Student: A phenylalanine on one strand of our target, a DUF1934 domain-containing protein, meets two loops of a nanobody binder.

Target: MKIRMRNTIQFDEQLEVIDQLYDVEVHEKGDYSYLLFYNEEKEKVVIKFHGQELVMSRFSNPKTIMRFLKDSDSLAYIPTPMGMQEFIIQTNRYQVDGQKIELDYQLQNQEGHPFASYQLEITWG

Starting nanobody: QVQLQESGGGLVQPGGSLRLSCAASGTTNIPLNTGWYRQAPGKERELVASIALGRFIGYAESVEGRFTISRDNVKNTLYLQMNSLKPEDTAMYYCRDELRYSWGQGTQVTVSS

Computed backbone of the complex, before any changes:
């Protein structure tokens, strides 16, 4: 079973597409679904979601966490050489339909200014 | 596929300067999440400088104030300007596309009298 993660990133006038395919395990528990895979660095990635929330955790050292809420702002914690950086996530679209997730969001600095836009499409099967 | 090619390494005296280049191909623009790493003989590869999310720049403590990372989107090239070089900066230097996990081949920097 495969997961495809296609992320279209817009920064200023530049467009970058990241399109990645991994082997995936799919689990259901309570109201949540879980997608589990390993990236090229052999780090575990867990996508925990339901119709209103998605949490992506990458088990790096330190751990990366991105939380997406359908109707609210949320936080991303991204490791850098300068330590963990905290960004505001503004989710503009979050839709789960069958084995497809569509997630449009913006990252904002700590002052609330957007600087990058993302269209993430996740499909599995 | 994104391909990265470093250049600009060489032999330099202590206190000297070098500018490393990383040319990206297989992409329209230089990747937004990029970094420079180095590996000295007998040591693990370490992060030297990075640009995250197209704009967030960080440096290792050992090079802060001496090294500058930058991007030239017209030339599709990532740079590392290295000033006030020390023998401890001697290493193979690599650029990396952080999101695609792609490495360049490396360029040697040797700081010696």
């Amino acid at each position: 079973m495969k997961i495809r993660m296609r992320n279209t990133i817009q920064f200023d006038e530049q467009l970058e597409v990241i399109d990645q395919l991994y082997d995936v395990e799919v689990h259901e528990k309570g109201d949540y679904s879980y997608l589990l895979f390993y990236n090229e660095e052999k780090e575990k990635v867990v996508i925990k979601f339901h119709g209103q929330e998605l949490v992506m955790s990458r088990f790096s050292n330190p751990k990366t966490i991105m939380r997406f809420l359908k109707d609210s702002d949320s936080l991303a914690y991204i490791p850098t050489p300068m330590g963990m950086q905290e960004f505001i996530i503004q989710t503009n679209r979050y839709q789960v339909d069958g084995q497809k997730i569509e997630l449009d969001y913006q990252l904002q600095n700590q002052e609330g200014h957007p600087f990058a836009s993302y269209q993430l499409e996740i499909t599995w099967g | 596929q994104v391909q990265l090619q470093e250049s600009g390494g060489g032999l330099v005296q202590p206190g000297g300067s070098l500018r490393l280049s990383c040319a990206a191909s297989g992409t329209t623009n230089i990747p937004l999440n990029t970094g420079w790493y180095r590996q000295a003989p007998g040591k693990e590869r370490e992060l030297v400088a990075s640009i995250a999310l197209g704009r967030f720049i960080g440096y290792a403590e050992s090079v802060e104030g001496r090294f500058t990372i930058s991007r030239d989107n017209v030339k599709n090239t990532l740079y590392l300007q290295m000033n006030s070089l020390k023998p401890e900066d001697t290493a193979m230097y690599y650029c990396r596309d952080e999101l695609r996990y792609s490495w360049g081949q490396g360029t040697q920097v040797t700081v010696s009298s």

Tutor: That is target Phe11, numbering each chain sequentially. All structures and binding effects here are model predictions, and experiments might disagree.

Student: The binder's Tyr101, in CDR3, lies against target Asn39, Glu40 and Glu41, hydrogen-bonding to Asn39. With phenylalanine in its place, binding is about equal. True or false?

Tutor: True, as predicted, so the starting design remains the current lead. The ring keeps its packing, suggesting the hydrogen bond adds little.

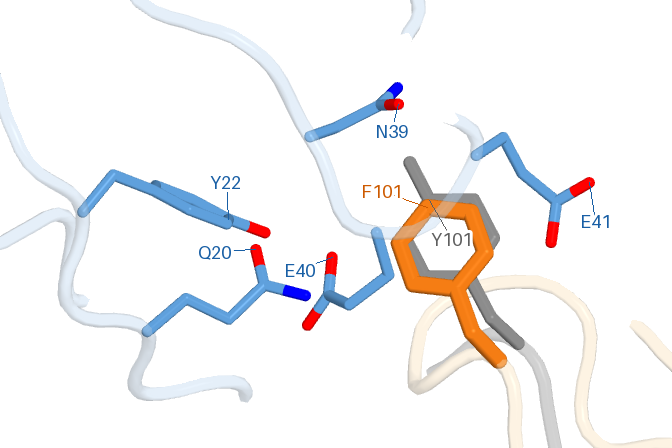
Phenylalanine (orange) in place of Tyr101 (gray), with target Asn39, Glu40 and Glu41 (blue). Only one of the repeated predictions is pictured each time, with dashes for its possible hydrogen bonds; some don't hold up in repeat predictions, and the text doesn't count them.

Student: Leu32 touches target Phe11 and makes a backbone hydrogen bond to Glu16; Gly54 grazes Phe11. Tighter or looser with aspartate and leucine in their respective places?

Tutor: Far looser, in the model, with no reliable pose. Charge beside Phe11 or crowding could be responsible.

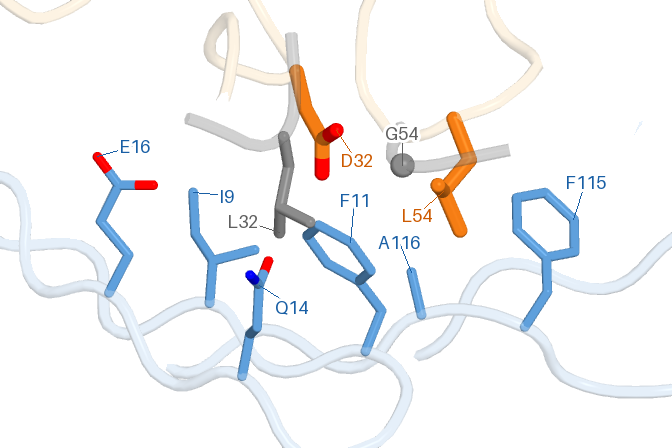
Substitutions Asp32 and Leu54, with target Phe11 and Glu16.

Student: Gly54 brushes target Phe11, Phe56 brushes Thr80 and Gln85, and Tyr101 bonds to Asn39. Do alanine, leucine and glycine, respectively, cost us anything?

Tutor: Yes, predicted binding drops. The pose is uncertain, leaving the cause open.

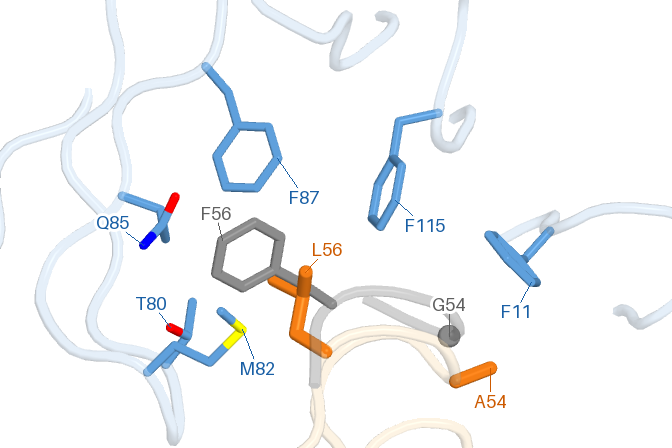
Substitutions Ala54 and Leu56, with target Phe11, Thr80 and Gln85.

Student: Does arginine in place of Leu32, against target Phe11, favour binding or disfavour it?

Tutor: It strongly disfavours predicted binding, and no dependable pose emerges. Both charges have now fared badly, so this spot may prefer something nonpolar.

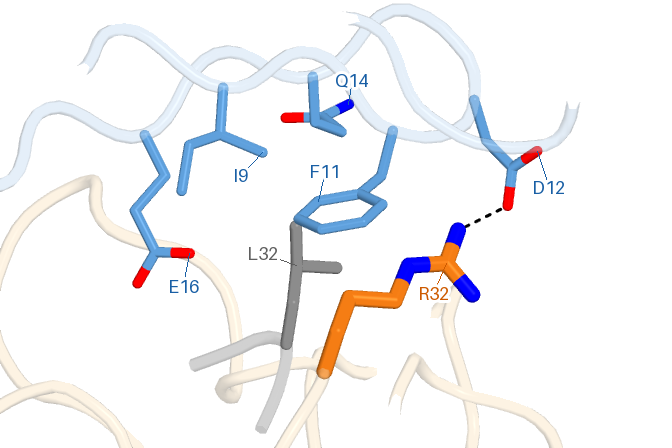
Arginine in place of Leu32, with target Ile9 and Phe11.

Student: Arg55 rests on target Phe11 and Phe115; Glu98 has no lasting partner. Would lysine and aspartate in their places change binding?

Tutor: Yes, predicted binding strengthens, making this the current lead. Lys55 keeps only Phe115, while the binder's Phe56 gains packing against Phe115, and Leu32 against Glu16. That may explain it, but neither substitution is isolated.

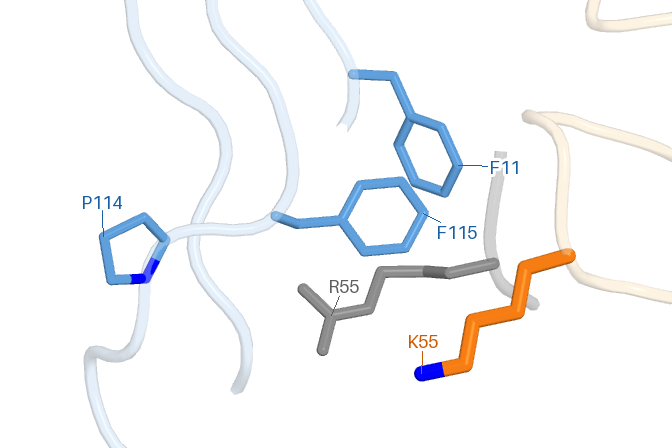
Lysine in place of Arg55, with target Phe11 and Phe115.

Student: Leu53 contacts target Ile78, Phe87 and Phe115, Arg100 salt-bridges Glu16, and Tyr101 bonds to Asn39. Is a mutant with asparagine, histidine and phenylalanine, respectively, stronger?

Tutor: No, it is predicted far weaker, without a trustworthy pose. Phe101 is tolerated alone, so I suspect lost hydrophobic packing or the lost charge.

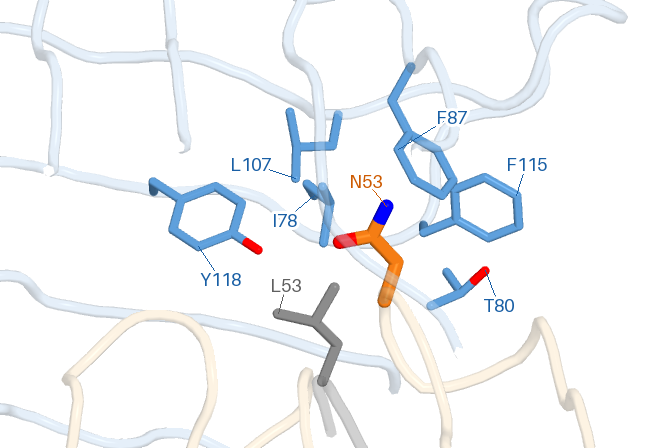
Asparagine in place of Leu53, with target Ile78, Phe87 and Phe115.

Student: Pro31 grazes target Glu16, Phe56 contacts the patch around Phe87, and Ile57 skims Pro81 and Met82. Valine, tyrosine and proline in their places leave binding about equal. True or false?

Tutor: False; computed binding is far worse, and the pose unresolved. Proline might distort CDR2, though any of the three could contribute.

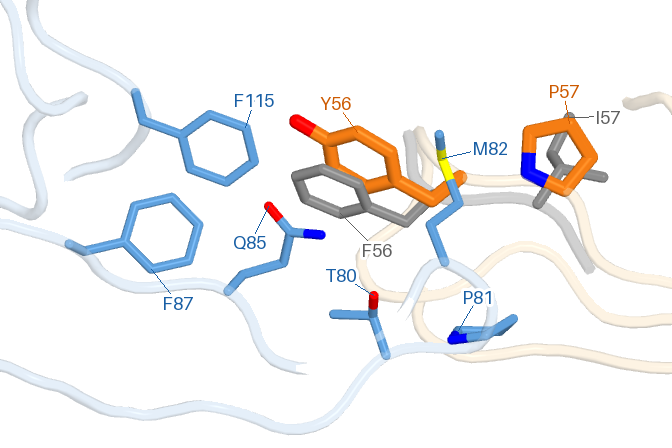
Substitutions Tyr56 and Pro57, laid onto the earlier pose, with target Pro81 and Phe87.

Student: Leu99 touches target Ile18 and makes a backbone hydrogen bond to Gln20. Tighter or looser with arginine in its place?

Tutor: Tighter, by prediction, and it becomes the current lead. Arginine keeps both contacts and adds a hydrogen bond to Gln20, probably outweighing neighbouring Arg100's lost packing against Ile18.

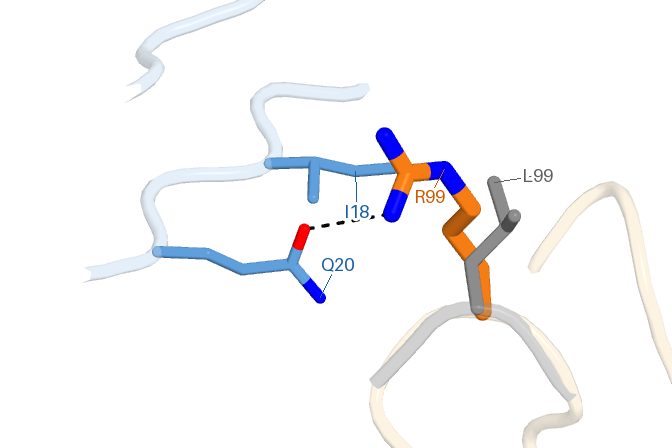
Arginine in place of Leu99, with target Ile18 and Gln20.

Student: Ala52 sits against target Thr80 and Pro81, and Lys55 against Phe115. Do tryptophan and arginine in their places cost anything?

Tutor: Yes, modelled binding falls. Trp52 additionally reaches Phe87 and Phe115, and Arg55 switches to Phe11. Among other rearrangements, the binder's Leu53 loses Ile78 and Phe87, and Leu32 loses Phe11, perhaps a poor trade.

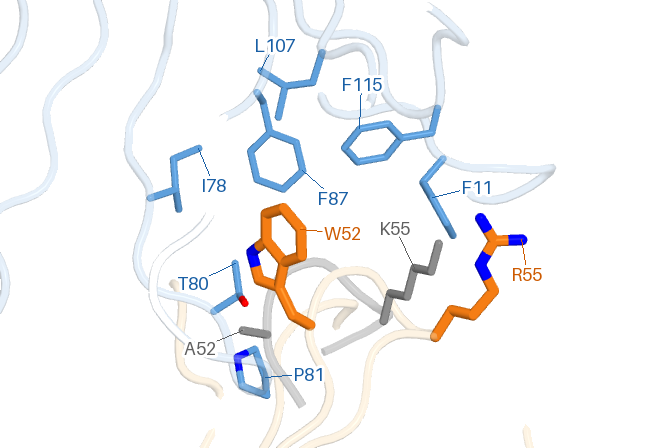
Substitutions Trp52 and Arg55, with target Phe11, Phe87 and Phe115.

Student: Phe56 lies against target Phe87 and Phe115, Gly58 grazes Pro81, and Arg99 bonds to Gln20. Do tyrosine, arginine and histidine, respectively, favour binding or disfavour it?

Tutor: They heavily disfavour it in the model. With no credible pose, contacts cannot say why.

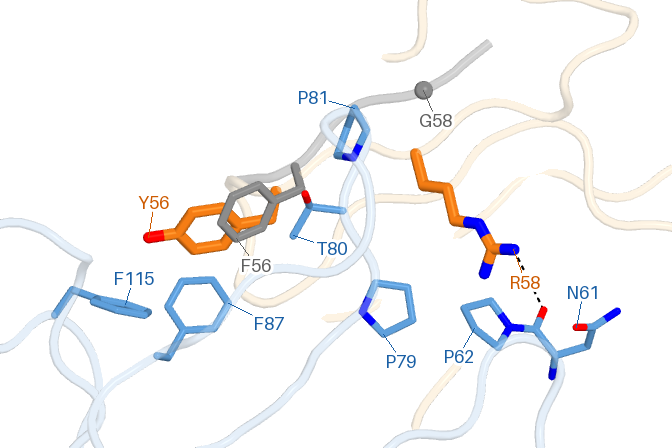
Substitutions Tyr56 and Arg58, with target Pro81 and Phe87.

Student: Leu32 touches target Phe11, Gln14 and Glu16, Asn33 has no steady partner, and Ala52 meets Thr80 and Pro81. Would methionine, aspartate and tryptophan in their places change binding?

Tutor: Yes, it is predicted stronger, and this mutant becomes the current lead. Met32 lies along Ile9, Gln14, Leu15 and Glu16, keeping the backbone bond, while Trp52 adds Phe87, Leu107 and Phe115. Fuller packing plausibly helps, but tryptophan also appears in a weaker mutant, so it cannot claim sole credit.

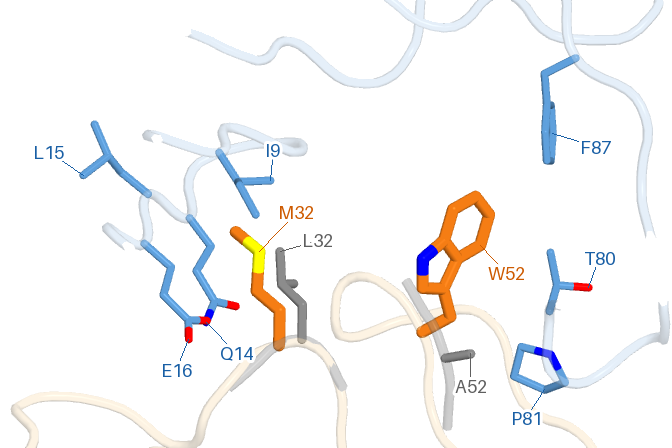
Substitutions Met32 and Trp52, with target Ile9, Leu15 and Phe87.

Student: Is a mutant stronger with serine in place of Trp52, on that patch, and leucine in place of Arg99, on target Ile9 and Ile18?

Tutor: No, it is predicted far weaker. Ser52 retains only Pro81, Leu99 loses Ile9, the pose shifts, and Met32 loses its backbone bond. The larger side chains may hold the binder in position.

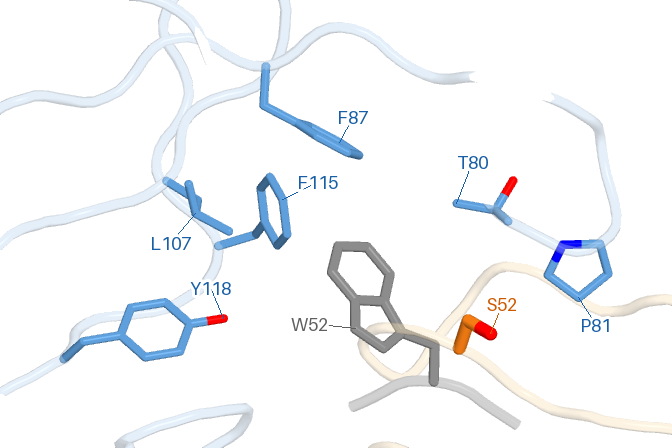
Serine in place of Trp52, with target Pro81, Phe87 and Leu107.

Student: Arg100 salt-bridges target Glu16, bonds to Val17's backbone and touches Ile18. Tyrosine in its place binds about equally. True or false?

Tutor: False; predicted binding is worse. Tyrosine meets Ile18 and Gln20 and bonds to Asp19's backbone, apparently too little to replace the salt bridge.

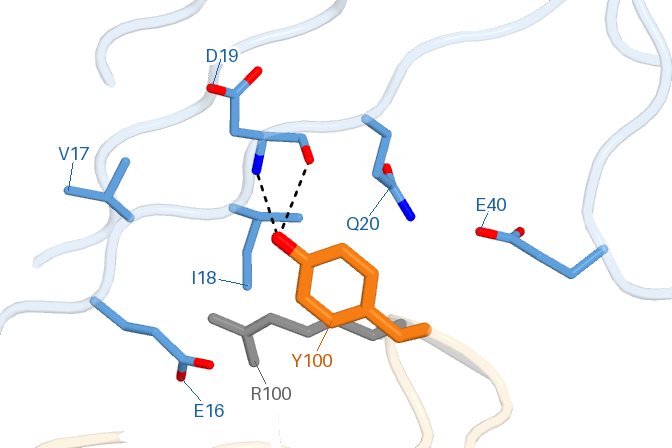
Tyrosine in place of Arg100, with target Glu16, Ile18 and Asp19.

Student: Pro31 skims target Glu16, and Ile57 skims Pro81 and Met82. Tighter or looser with asparagine and glutamine in their places?

Tutor: Much looser, as modelled. Their own contacts stay marginal, but Met32 loses Gln14, Leu15 and its backbone bond to Glu16. Perhaps proline shapes CDR1 for its neighbour, though the substitutions are not separated.

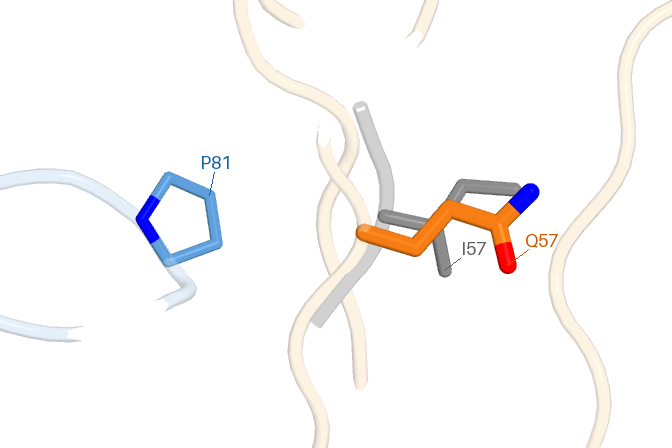
Glutamine in place of Ile57, with target Pro81.

Student: Arg96 salt-bridges target Glu41. Does glutamate in its place cost anything?

Tutor: Yes, a great deal of predicted binding. Two negative charges now sit close together, so repulsion likely replaces attraction.

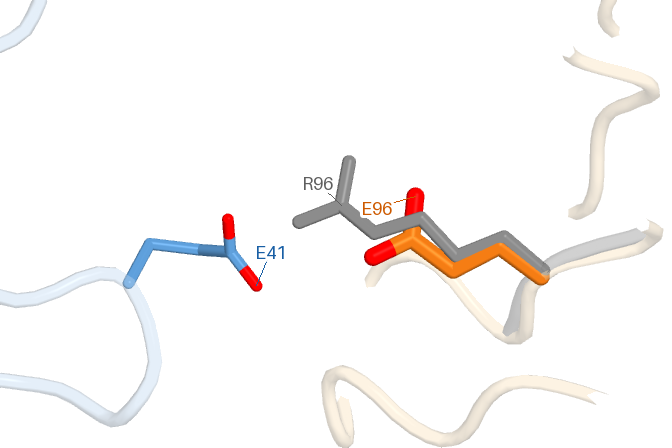
Glutamate in place of Arg96, with target Glu41.

Student: Ile57 and Gly58 brush target Pro81, and Tyr101 bonds to Asn39. Do phenylalanine, leucine and arginine, respectively, favour binding or disfavour it?

Tutor: They sharply disfavour computed binding. Phe57 has no stable contact, Leu58 meets Pro81 and Met82, and Arg101 salt-bridges Glu43 but approaches the target's own Arg58. Crowding or repulsion may outweigh the gains.

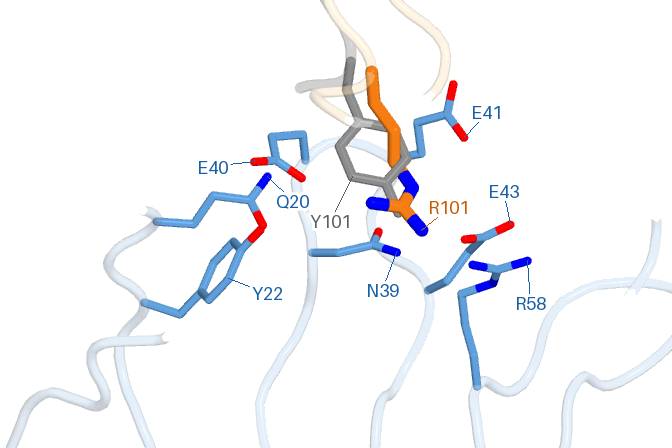
Arginine in place of Tyr101, with target Glu43 and Arg58.

Student: Would isoleucine alone in place of Gly58, beside target Pro81, change binding?

Tutor: Yes, it is expected to be far weaker. Isoleucine packs against Pro81 and Met82, so lost contact is no explanation. Every mutant replacing this glycine fares badly, suggesting its smallness or backbone freedom matters.

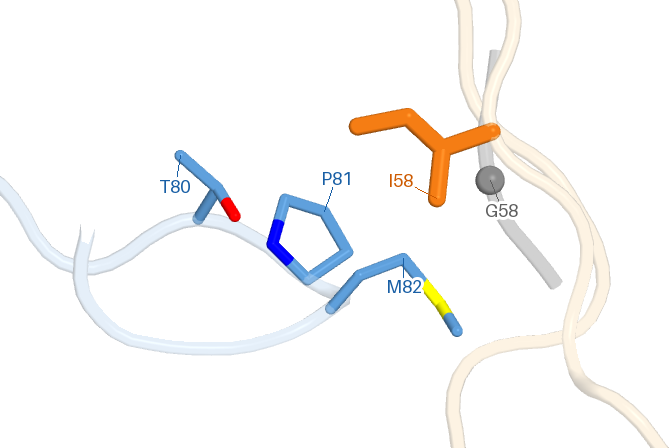
Isoleucine in place of Gly58, with target Pro81 and Met82.

Student: Ile51 grazes target Pro81, Arg99 rests on Ile9 and Ile18, and Tyr101 on Asn39 through Glu41. Is a mutant with leucine, tyrosine and tryptophan, respectively, stronger?

Tutor: No, it is predicted far weaker, with no settled pose. The rings may crowd CDR3, but that is conjecture.

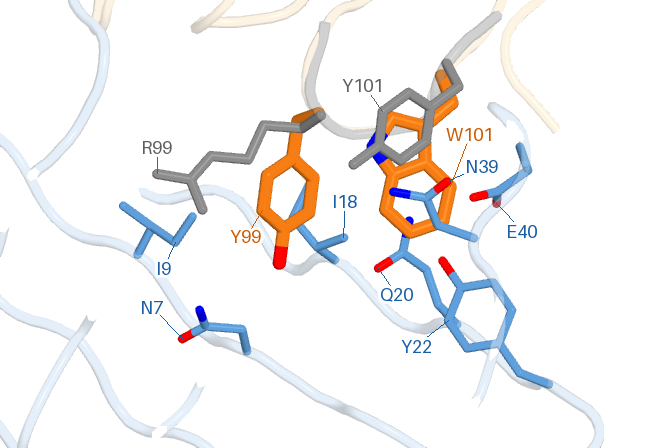
Substitutions Tyr99 and Trp101, laid onto the earlier pose, with target Ile18 and Asn39.

Student: Which design is best overall?

Tutor: The one carrying Met32, Asp33, Trp52, Lys55, Asp98 and Arg99. It is predicted to bind far better than the start, with a confidently modelled interface.

Final nanobody: QVQLQESGGGLVQPGGSLRLSCAASGTTNIPMDTGWYRQAPGKERELVASIWLGKFIGYAESVEGRFTISRDNVKNTLYLQMNSLKPEDTAMYYCRDDRRYSWGQGTQVTVSS

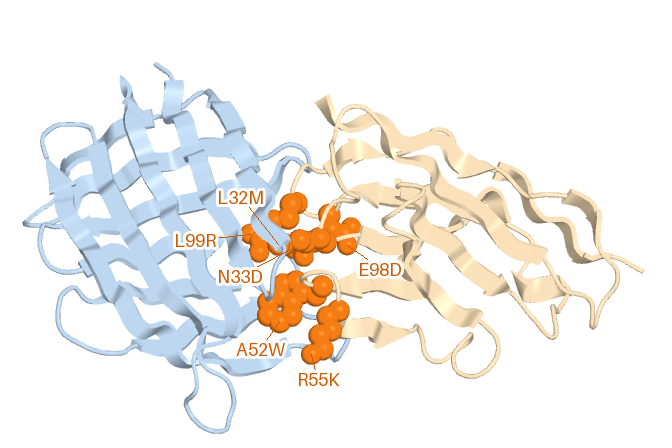
The final complex, target pale blue and binder pale orange, with substituted side chains as orange spheres.

Student: What does this target want from a binder?

Tutor: The predictions favour a flexible nonpolar side chain at binder position 32, with a backbone bond to target Glu16. Alongside it, they favour a large aromatic at 52 reaching target Phe87, Leu107 and Phe115, and hydrophobic residues at 53 and 56 against Phe11.

In CDR3, they favour arginines at 96 and 100 facing target Glu41 and Glu16, another at 99 along Ile18 and Gln20, and tyrosine or phenylalanine at 101.

They argue against charge at 32, an acid at 96 and bulk at 58. Shrinking Trp52 or replacing Pro31 or Ile57 also looks unwise, though that evidence comes only from combined substitutions.